Shaping a minibinder for an AbiEii/AbiGii family nucleotidyl transferase

A methionine sits in a loop of the target, its flexible, sulfur-bearing side chain part of a site that also includes helices carrying leucines and charged residues. The target is a nucleotidyl transferase of the AbiEii/AbiGii toxin family, from the Terrabacteria group, and the sequence here may be just one domain of it.

Target sequence: ECLVGVPAAVAVPCMTIPWQIAQKLHAVTAVLEEPKVNDRAHDLVDLQLLEGLLLDADLMPTRSACIAIFEARAQHPWPPRVATLPHWPLIYAGALEGLDHLELARTVDAAAQAVQRFVARIDRATKR

Starting binder, 68 residues: GTSSSSRNRRRKMRRLFLEIYLVLRHHYDDGYDSEELWDFIDGLYEQYSAEEIRIARELARKFLKASR

Backbone model:
Amino acid sequence: ECLVGVPAAVAVPCMTIPWQIAQKLHAVTAVLEEPKVNDRAHDLVDLQLLEGLLLDADLMPTRSACIAIFEARAQHPWPPRVATLPHWPLIYAGALEGLDHLELARTVDAAAQAVQRFVARIDRATKR
Amino acid sequence: GTSSSSRNRRRKMRRLFLEIYLVLRHHYDDGYDSEELWDFIDGLYEQYSAEEIRIARELARKFLKASR
């Protein structure tokens, strides 16, 4: 069971890097109905790492996955705004523990800005 | 000599660690099918030895616990 609501004409493996990026972008930018609170600040760490793994890769598969997932879930639009919540600094700091040797943003606000730039790069990808 | 080879091995192992760590985090966070996870891991044997994969998996699991 990869993704609920993905169109039947799209047979994309859910464990690929493009799909991991798309799902985490959707999850980390979701605005949840009370009493649920978005606790996914650690996805900002994961998204920075995933971007590093894609360094020279064509972003069209990632763009396609993002559009498909955001359309299928129909909760908020592509491209999303990457905002932070007041309780996220502690969650983000915890998610960084042990990753000091990697080039990751040191604050959750800087991480959100980096991920926002990543969203823009993905959205600008063109067909090859 | 061996300095360049050691640096390349460290880079290779770092990438393997990250690939496994991120797939495990994704599986844990999003509840994906274990079969798809195992298919991904099996594919790593095309690029990495069983020993390398075992080491990276152990490290990734330890790190996932610590990051909570």

All structures and effects described here are computed rather than measured, with each effect resting on a structure prediction model's score for the interface. Each variant makes one change to the running best, which at first is the starting binder.

What happens with L22R, in the binder's first helix? The starting design has no reliable placement on the target, so the leucine has no contacts to describe. The variant is inferior by the score. It cannot be placed reliably either, which leaves no structural explanation, and the leucine stays.

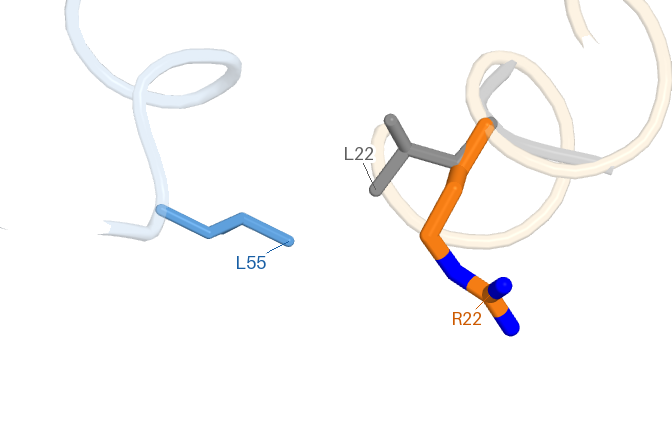
L22R near target L55, with the old binder laid onto the new pose, the old side chain gray, the new one orange and the target's residues blue. These views use one predicted model apiece and draw its polar contacts as dashes; the text goes by what most predictions agree on, which may be fewer bonds.

What does E36G do in the second helix, where the glutamate likewise has no dependable contacts? It is predicted to strengthen binding and becomes the running best. The binder now has a credible pose, in which the glycine just grazes target V12 and M15. Since glycine offers so little itself, the benefit may come from removing a long, charged side chain near these nonpolar residues.

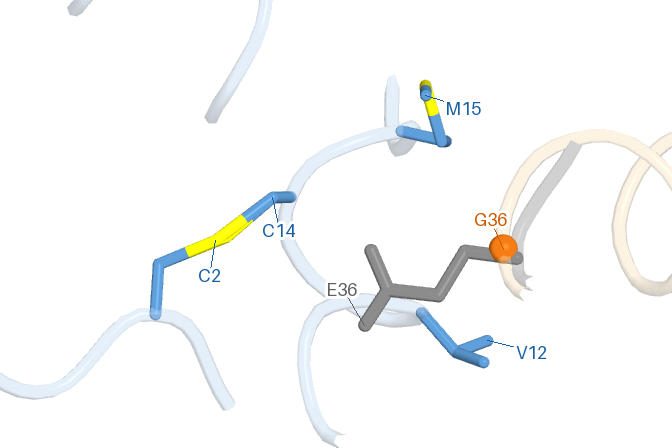
E36G with target C2, V12, C14 and M15.

In the third helix, binder F63 rests against the target loop at G98, L99 and H101. How does F63V compare? It is superior by the score and is carried forward. Valine keeps G98 and L99 while giving up H101. Elsewhere, binder F17 now meets target L99, and binder Y32 gains a hydrogen bond to target Q23. The smaller side chain may let the binder settle more closely across the site.

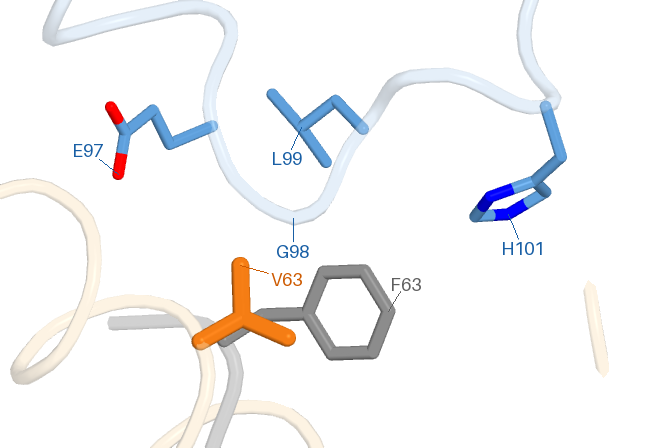
F63V with target E97, G98, L99 and H101.

Binder R25, in the first helix, lies against target H42 and D46 and forms a salt bridge with D46. What follows from R25H? Predicted binding weakens sharply, and the model can no longer place the binder with confidence. Histidine is shorter than arginine and mostly uncharged at neutral pH, so it probably cannot sustain the salt bridge.

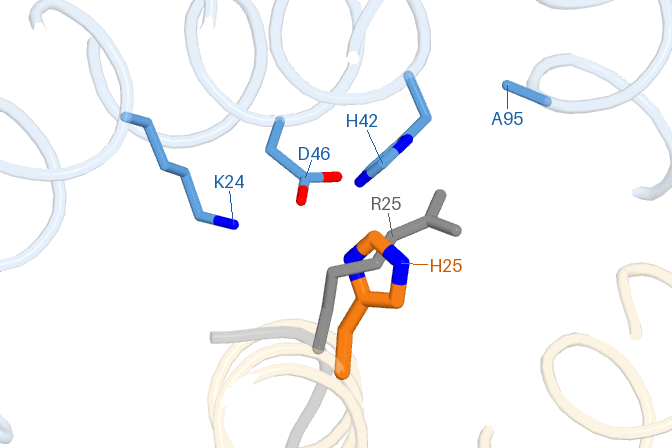
R25H with target K24, H42, D46 and A95.

And R25M, which puts a long, neutral side chain in place of that same partner of target H42 and D46? This variant is far inferior by the score, again without a trustworthy pose. Methionine has much of arginine's reach but none of its charge or hydrogen bond donors, suggesting that length alone is insufficient.

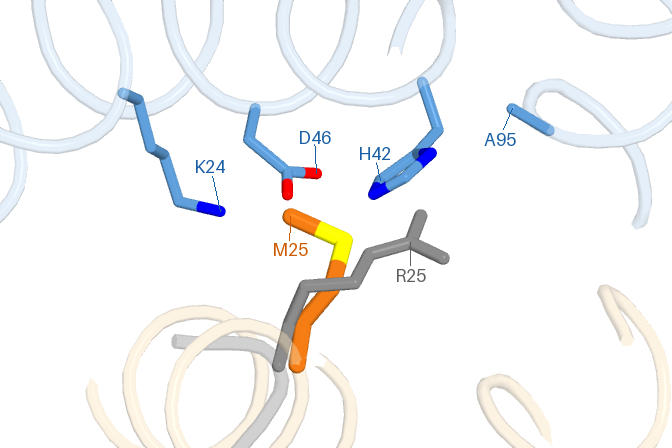
R25M with target K24, H42, D46 and A95, the variant laid onto the earlier design's pose.

Binder V23, also in the first helix, touches target M15. What is the effect of V23T? It is predicted to weaken binding. Threonine has nearly the same shape and still touches M15, but it trades a methyl group for a hydroxyl, which is likely a poorer neighbor for a nonpolar methionine.

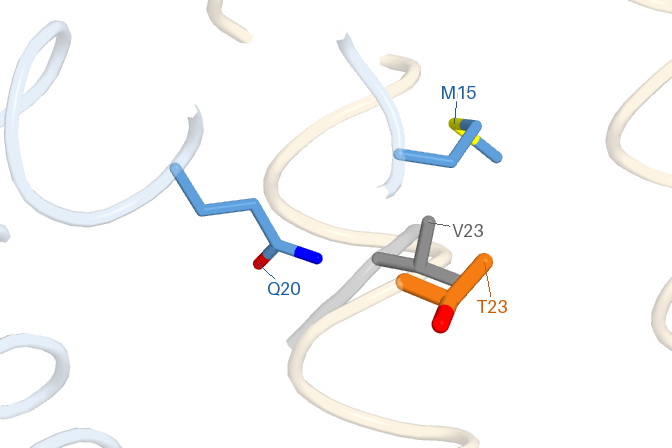
V23T with target M15 and Q20.

Target M15 also meets binder F40, from the second helix. How does the design respond to F40A? The score ranks it far inferior. Alanine still reaches M15, though with much less surface, and binder D29 loses its packing against target R40. The ring probably both covers the methionine and helps hold the binder in position.

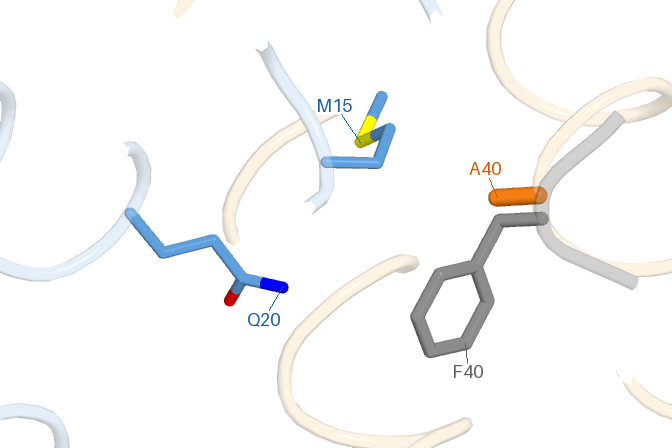
F40A with target M15 and Q20.

In the running best, binder L22 nestles against D46, L49 and L50 on a target helix. What comes of L22F? A large weakening of binding is predicted, and no reliable pose remains. Phenylalanine is hydrophobic too, so the likely difficulty is fitting a broad, rigid ring into the space leucine occupies.

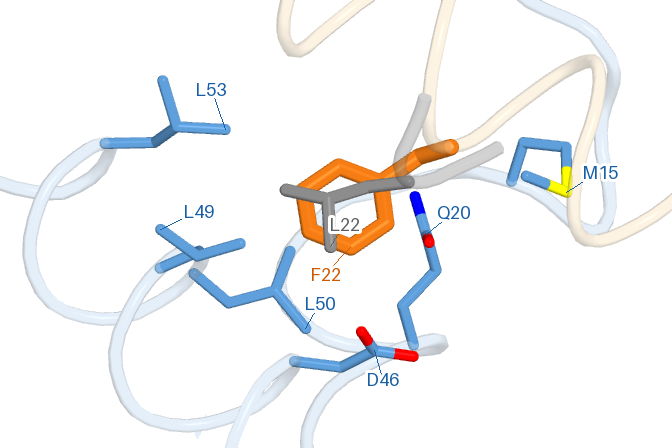
L22F with target M15, Q20, D46, L49, L50 and L53.

What about V23L, which enlarges the binder's valine beside target M15? It is inferior by the score. Leucine maintains the M15 contact, so the contacts alone do not explain the drop. Taken with the threonine result, it hints that size and shape matter here as well as nonpolar character.

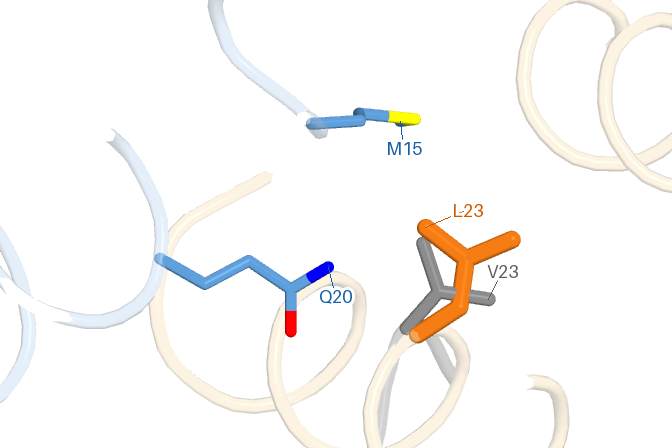
V23L with target M15 and Q20.

Binder V63 sits on target G98 and L99. Where does V63I leave the design? The score is essentially unchanged, and valine is retained. Isoleucine touches the same residues, so this loop appears to accommodate an extra carbon without rewarding it. Both of these branched side chains fare better than the original phenylalanine.

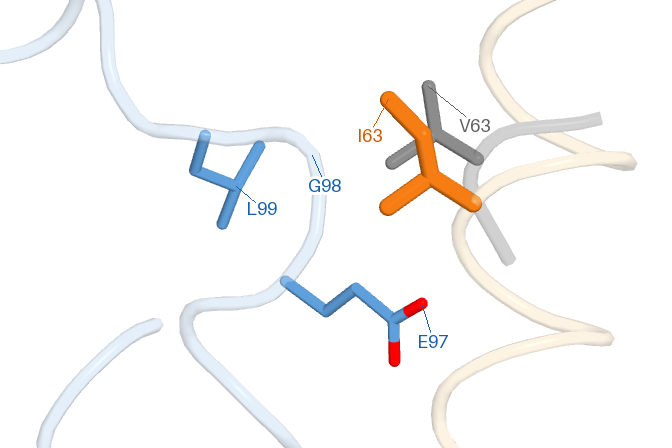
V63I with target E97, G98 and L99.

How does L22M fare, exchanging the binder's leucine against target D46, L49 and L50 for a side chain of similar volume? It is predicted to weaken binding greatly, and the binder's placement becomes uncertain. Methionine is unbranched and more flexible, and may not fill the space as leucine's forked end does.

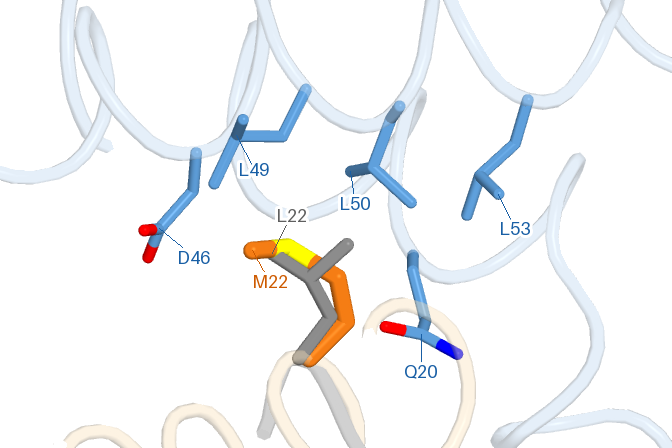
L22M with target Q20, D46, L49, L50 and L53.

Near the end of the third helix, binder S67 only brushes target G94, A95 and E97. What does S67Q bring? The variant is superior by the score and takes over as the running best. Glutamine lies against A95 and E97 and hydrogen bonds to the backbone of both. Its extra length seems to carry a polar group to backbone atoms that serine could hardly reach.

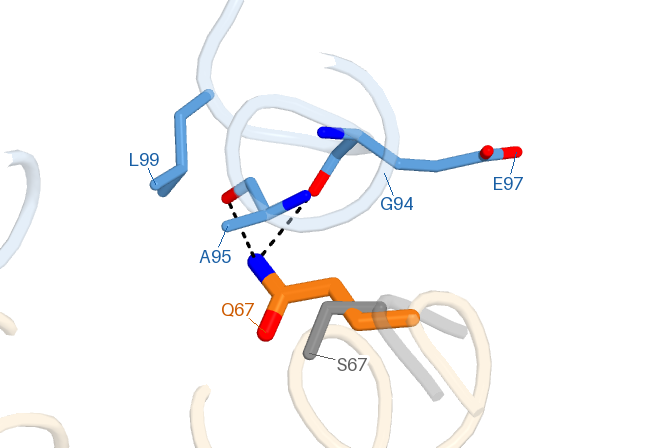
S67Q with target G94, A95, E97 and L99.

Binder R15, in the first helix, leans on target L53 and hydrogen bonds to its backbone. What happens when R15E reverses the charge? Binding is predicted to weaken. Glutamate makes only glancing contact with L53, and the hydrogen bond is gone. A shorter side chain that cannot donate to a backbone carbonyl plausibly accounts for both losses.

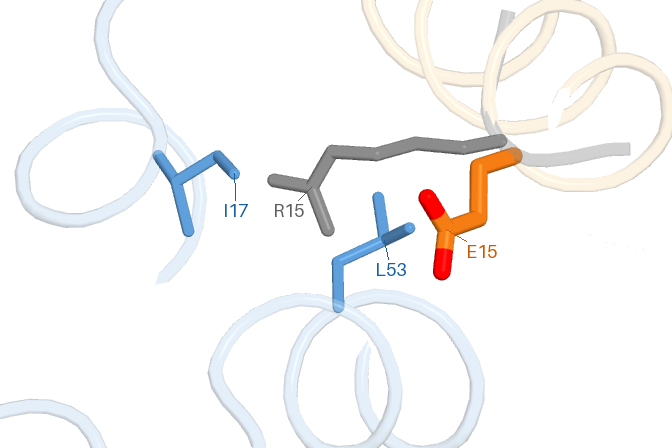
R15E with target I17 and L53.

What does V23H do to the binder, setting a polar ring where valine touches target M15? By the score, it is inferior by a wide margin. Histidine keeps the contact and even adds a hydrogen bond to the M15 backbone. However, binder H26 loses its packing on target Q23, and binder D29 loses both its salt bridge with target K24 and its packing on target R40. The ring may push the binder out of position, so that one new bond costs more than it gives.

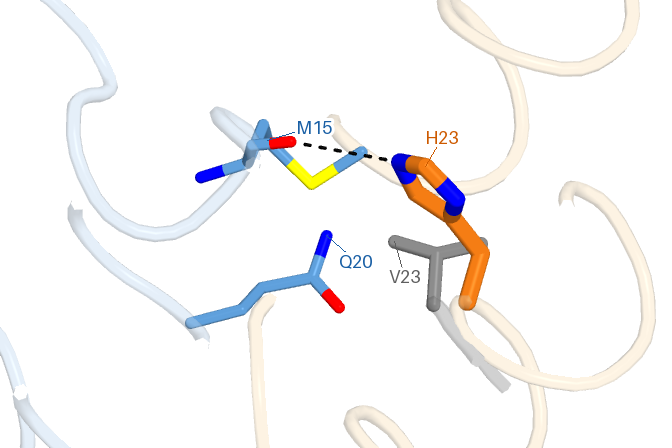
V23H with target M15 and Q20.

With F40H, the binder's phenylalanine on target M15 becomes a smaller, more polar ring. How does that compare? It is predicted to weaken binding, though less than alanine did. Histidine still meets M15, while binder Y32 loses contact with target C2. The order of phenylalanine, histidine and alanine suggests that this position benefits from a large nonpolar surface.

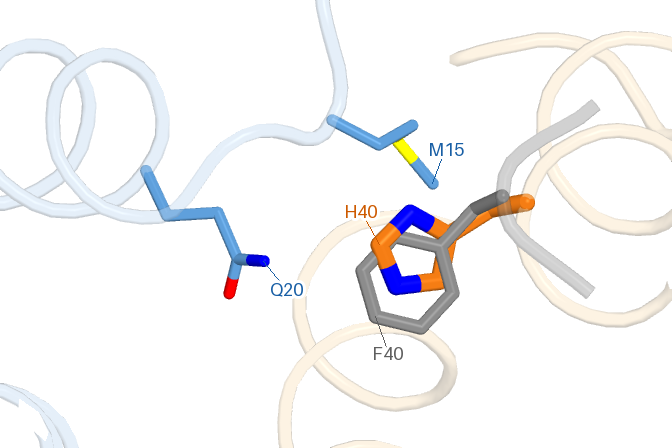
F40H with target M15 and Q20.

L22I keeps the atoms of the binder's leucine, which touches target D46, L49 and L50, and moves the branch point. What results? The variant is far inferior by the score. Isoleucine holds L49 and L50 but loses D46. Binder H26 also loses its hydrogen bond to the backbone of target C14, and binder D29 loses its K24 salt bridge and R40 packing on the target. As with phenylalanine and methionine, hydrophobicity is not enough, and leucine's exact shape seems to seat the helix.

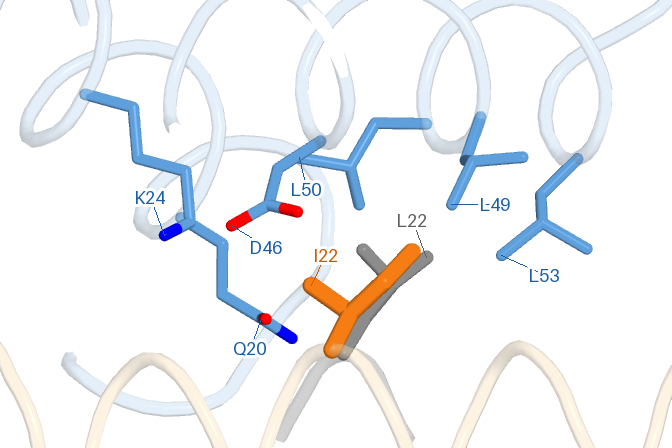
L22I with target Q20, K24, D46, L49, L50 and L53.

Binder Y21, in the first helix, rests on target L49. What is the effect of removing its hydroxyl with Y21F? The change is predicted to strengthen binding and joins the running best. Phenylalanine keeps L49 and also reaches target L99. A wholly nonpolar ring probably fits between these leucines more comfortably than one with a polar tip.

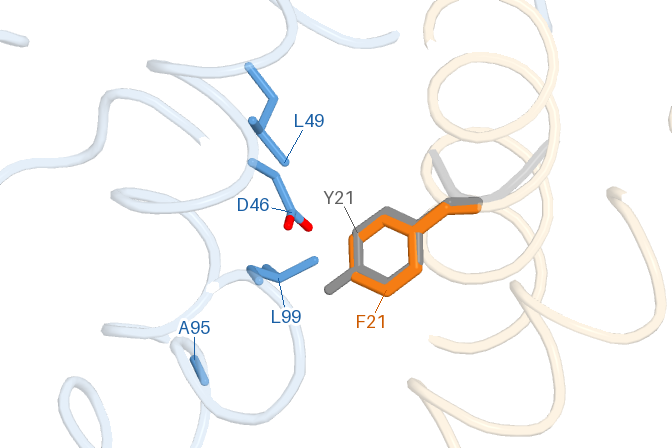
Y21F with target D46, L49, A95 and L99.

How does V23S perform, with a small polar residue replacing the binder's valine against target M15? The score marks it as inferior. Serine only skims target M15 and Q20, so it likely gives up useful nonpolar contact. Smaller, larger and more polar replacements have all fallen short of valine.

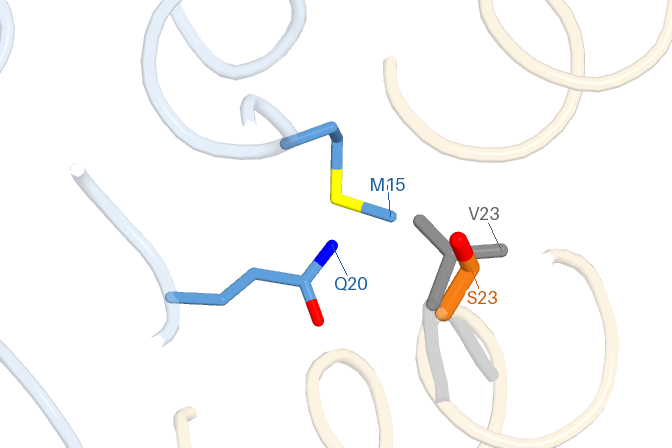
V23S with target M15 and Q20.

What about R25N, which puts a short, neutral amide in place of the binder's arginine that touches target H42 and pairs with D46? Predicted binding weakens severely, and the pose is no longer dependable. Asparagine can donate hydrogen bonds, but like histidine and methionine it lacks arginine's combination of reach and positive charge, which appears to be what D46 needs.

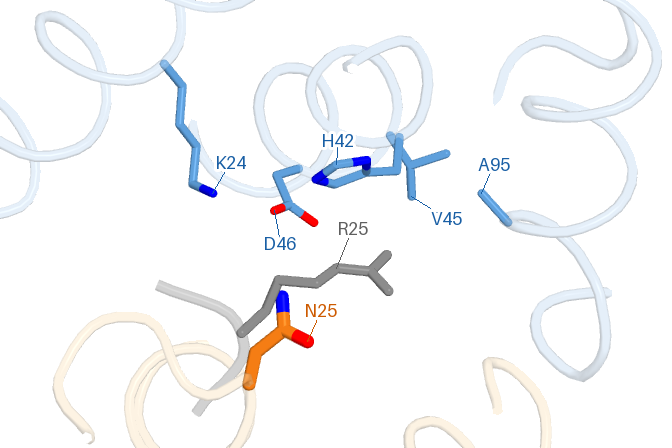
R25N with target K24, H42, V45, D46 and A95.

The best design overall carries E36G, F63V, S67Q and Y21F. It is far superior to the start by the score, and its interface is predicted with confidence.

Final binder: GTSSSSRNRRRKMRRLFLEIFLVLRHHYDDGYDSEGLWDFIDGLYEQYSAEEIRIARELARKVLKAQR

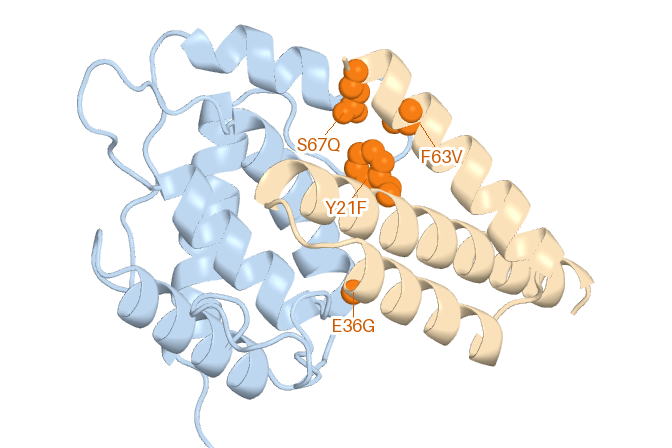
The whole final complex, with the target pale blue, the binder pale orange and the side chains that differ from the start shown as orange spheres.

The predictions favor a binder whose first helix carries most of the interface, with leucine at position 22 against target D46, L49 and L50, and arginine at 25 forming a salt bridge with D46. Every replacement at either position is unfavorable, even the close relatives of leucine. Alongside them, phenylalanine at 21 spans target L49 and L99, and arginine at 15 reaches the backbone of target L53, where glutamate does less well.

Around target M15, the predictions favor a compact valine at binder position 23, a full phenylalanine ring at 40, and glycine over glutamate at 36. At the target stretch from A95 to L99, they favor valine or isoleucine at binder position 63 and a glutamine at 67 that can hydrogen bond to the backbone. In the final model, binder H26 and Y32 also hydrogen bond to target C14 and Q23 respectively, binder D29 forms salt bridges with target K24 and R40, and binder D30 pairs with R40, although no variant changes these residues directly.

The changes to avoid, according to these predictions, are removing the positive charge that faces target D46, reshaping the binder's leucine beside it, placing polar groups against target M15, and adding bulk at binder position 23 or an aromatic ring at 63.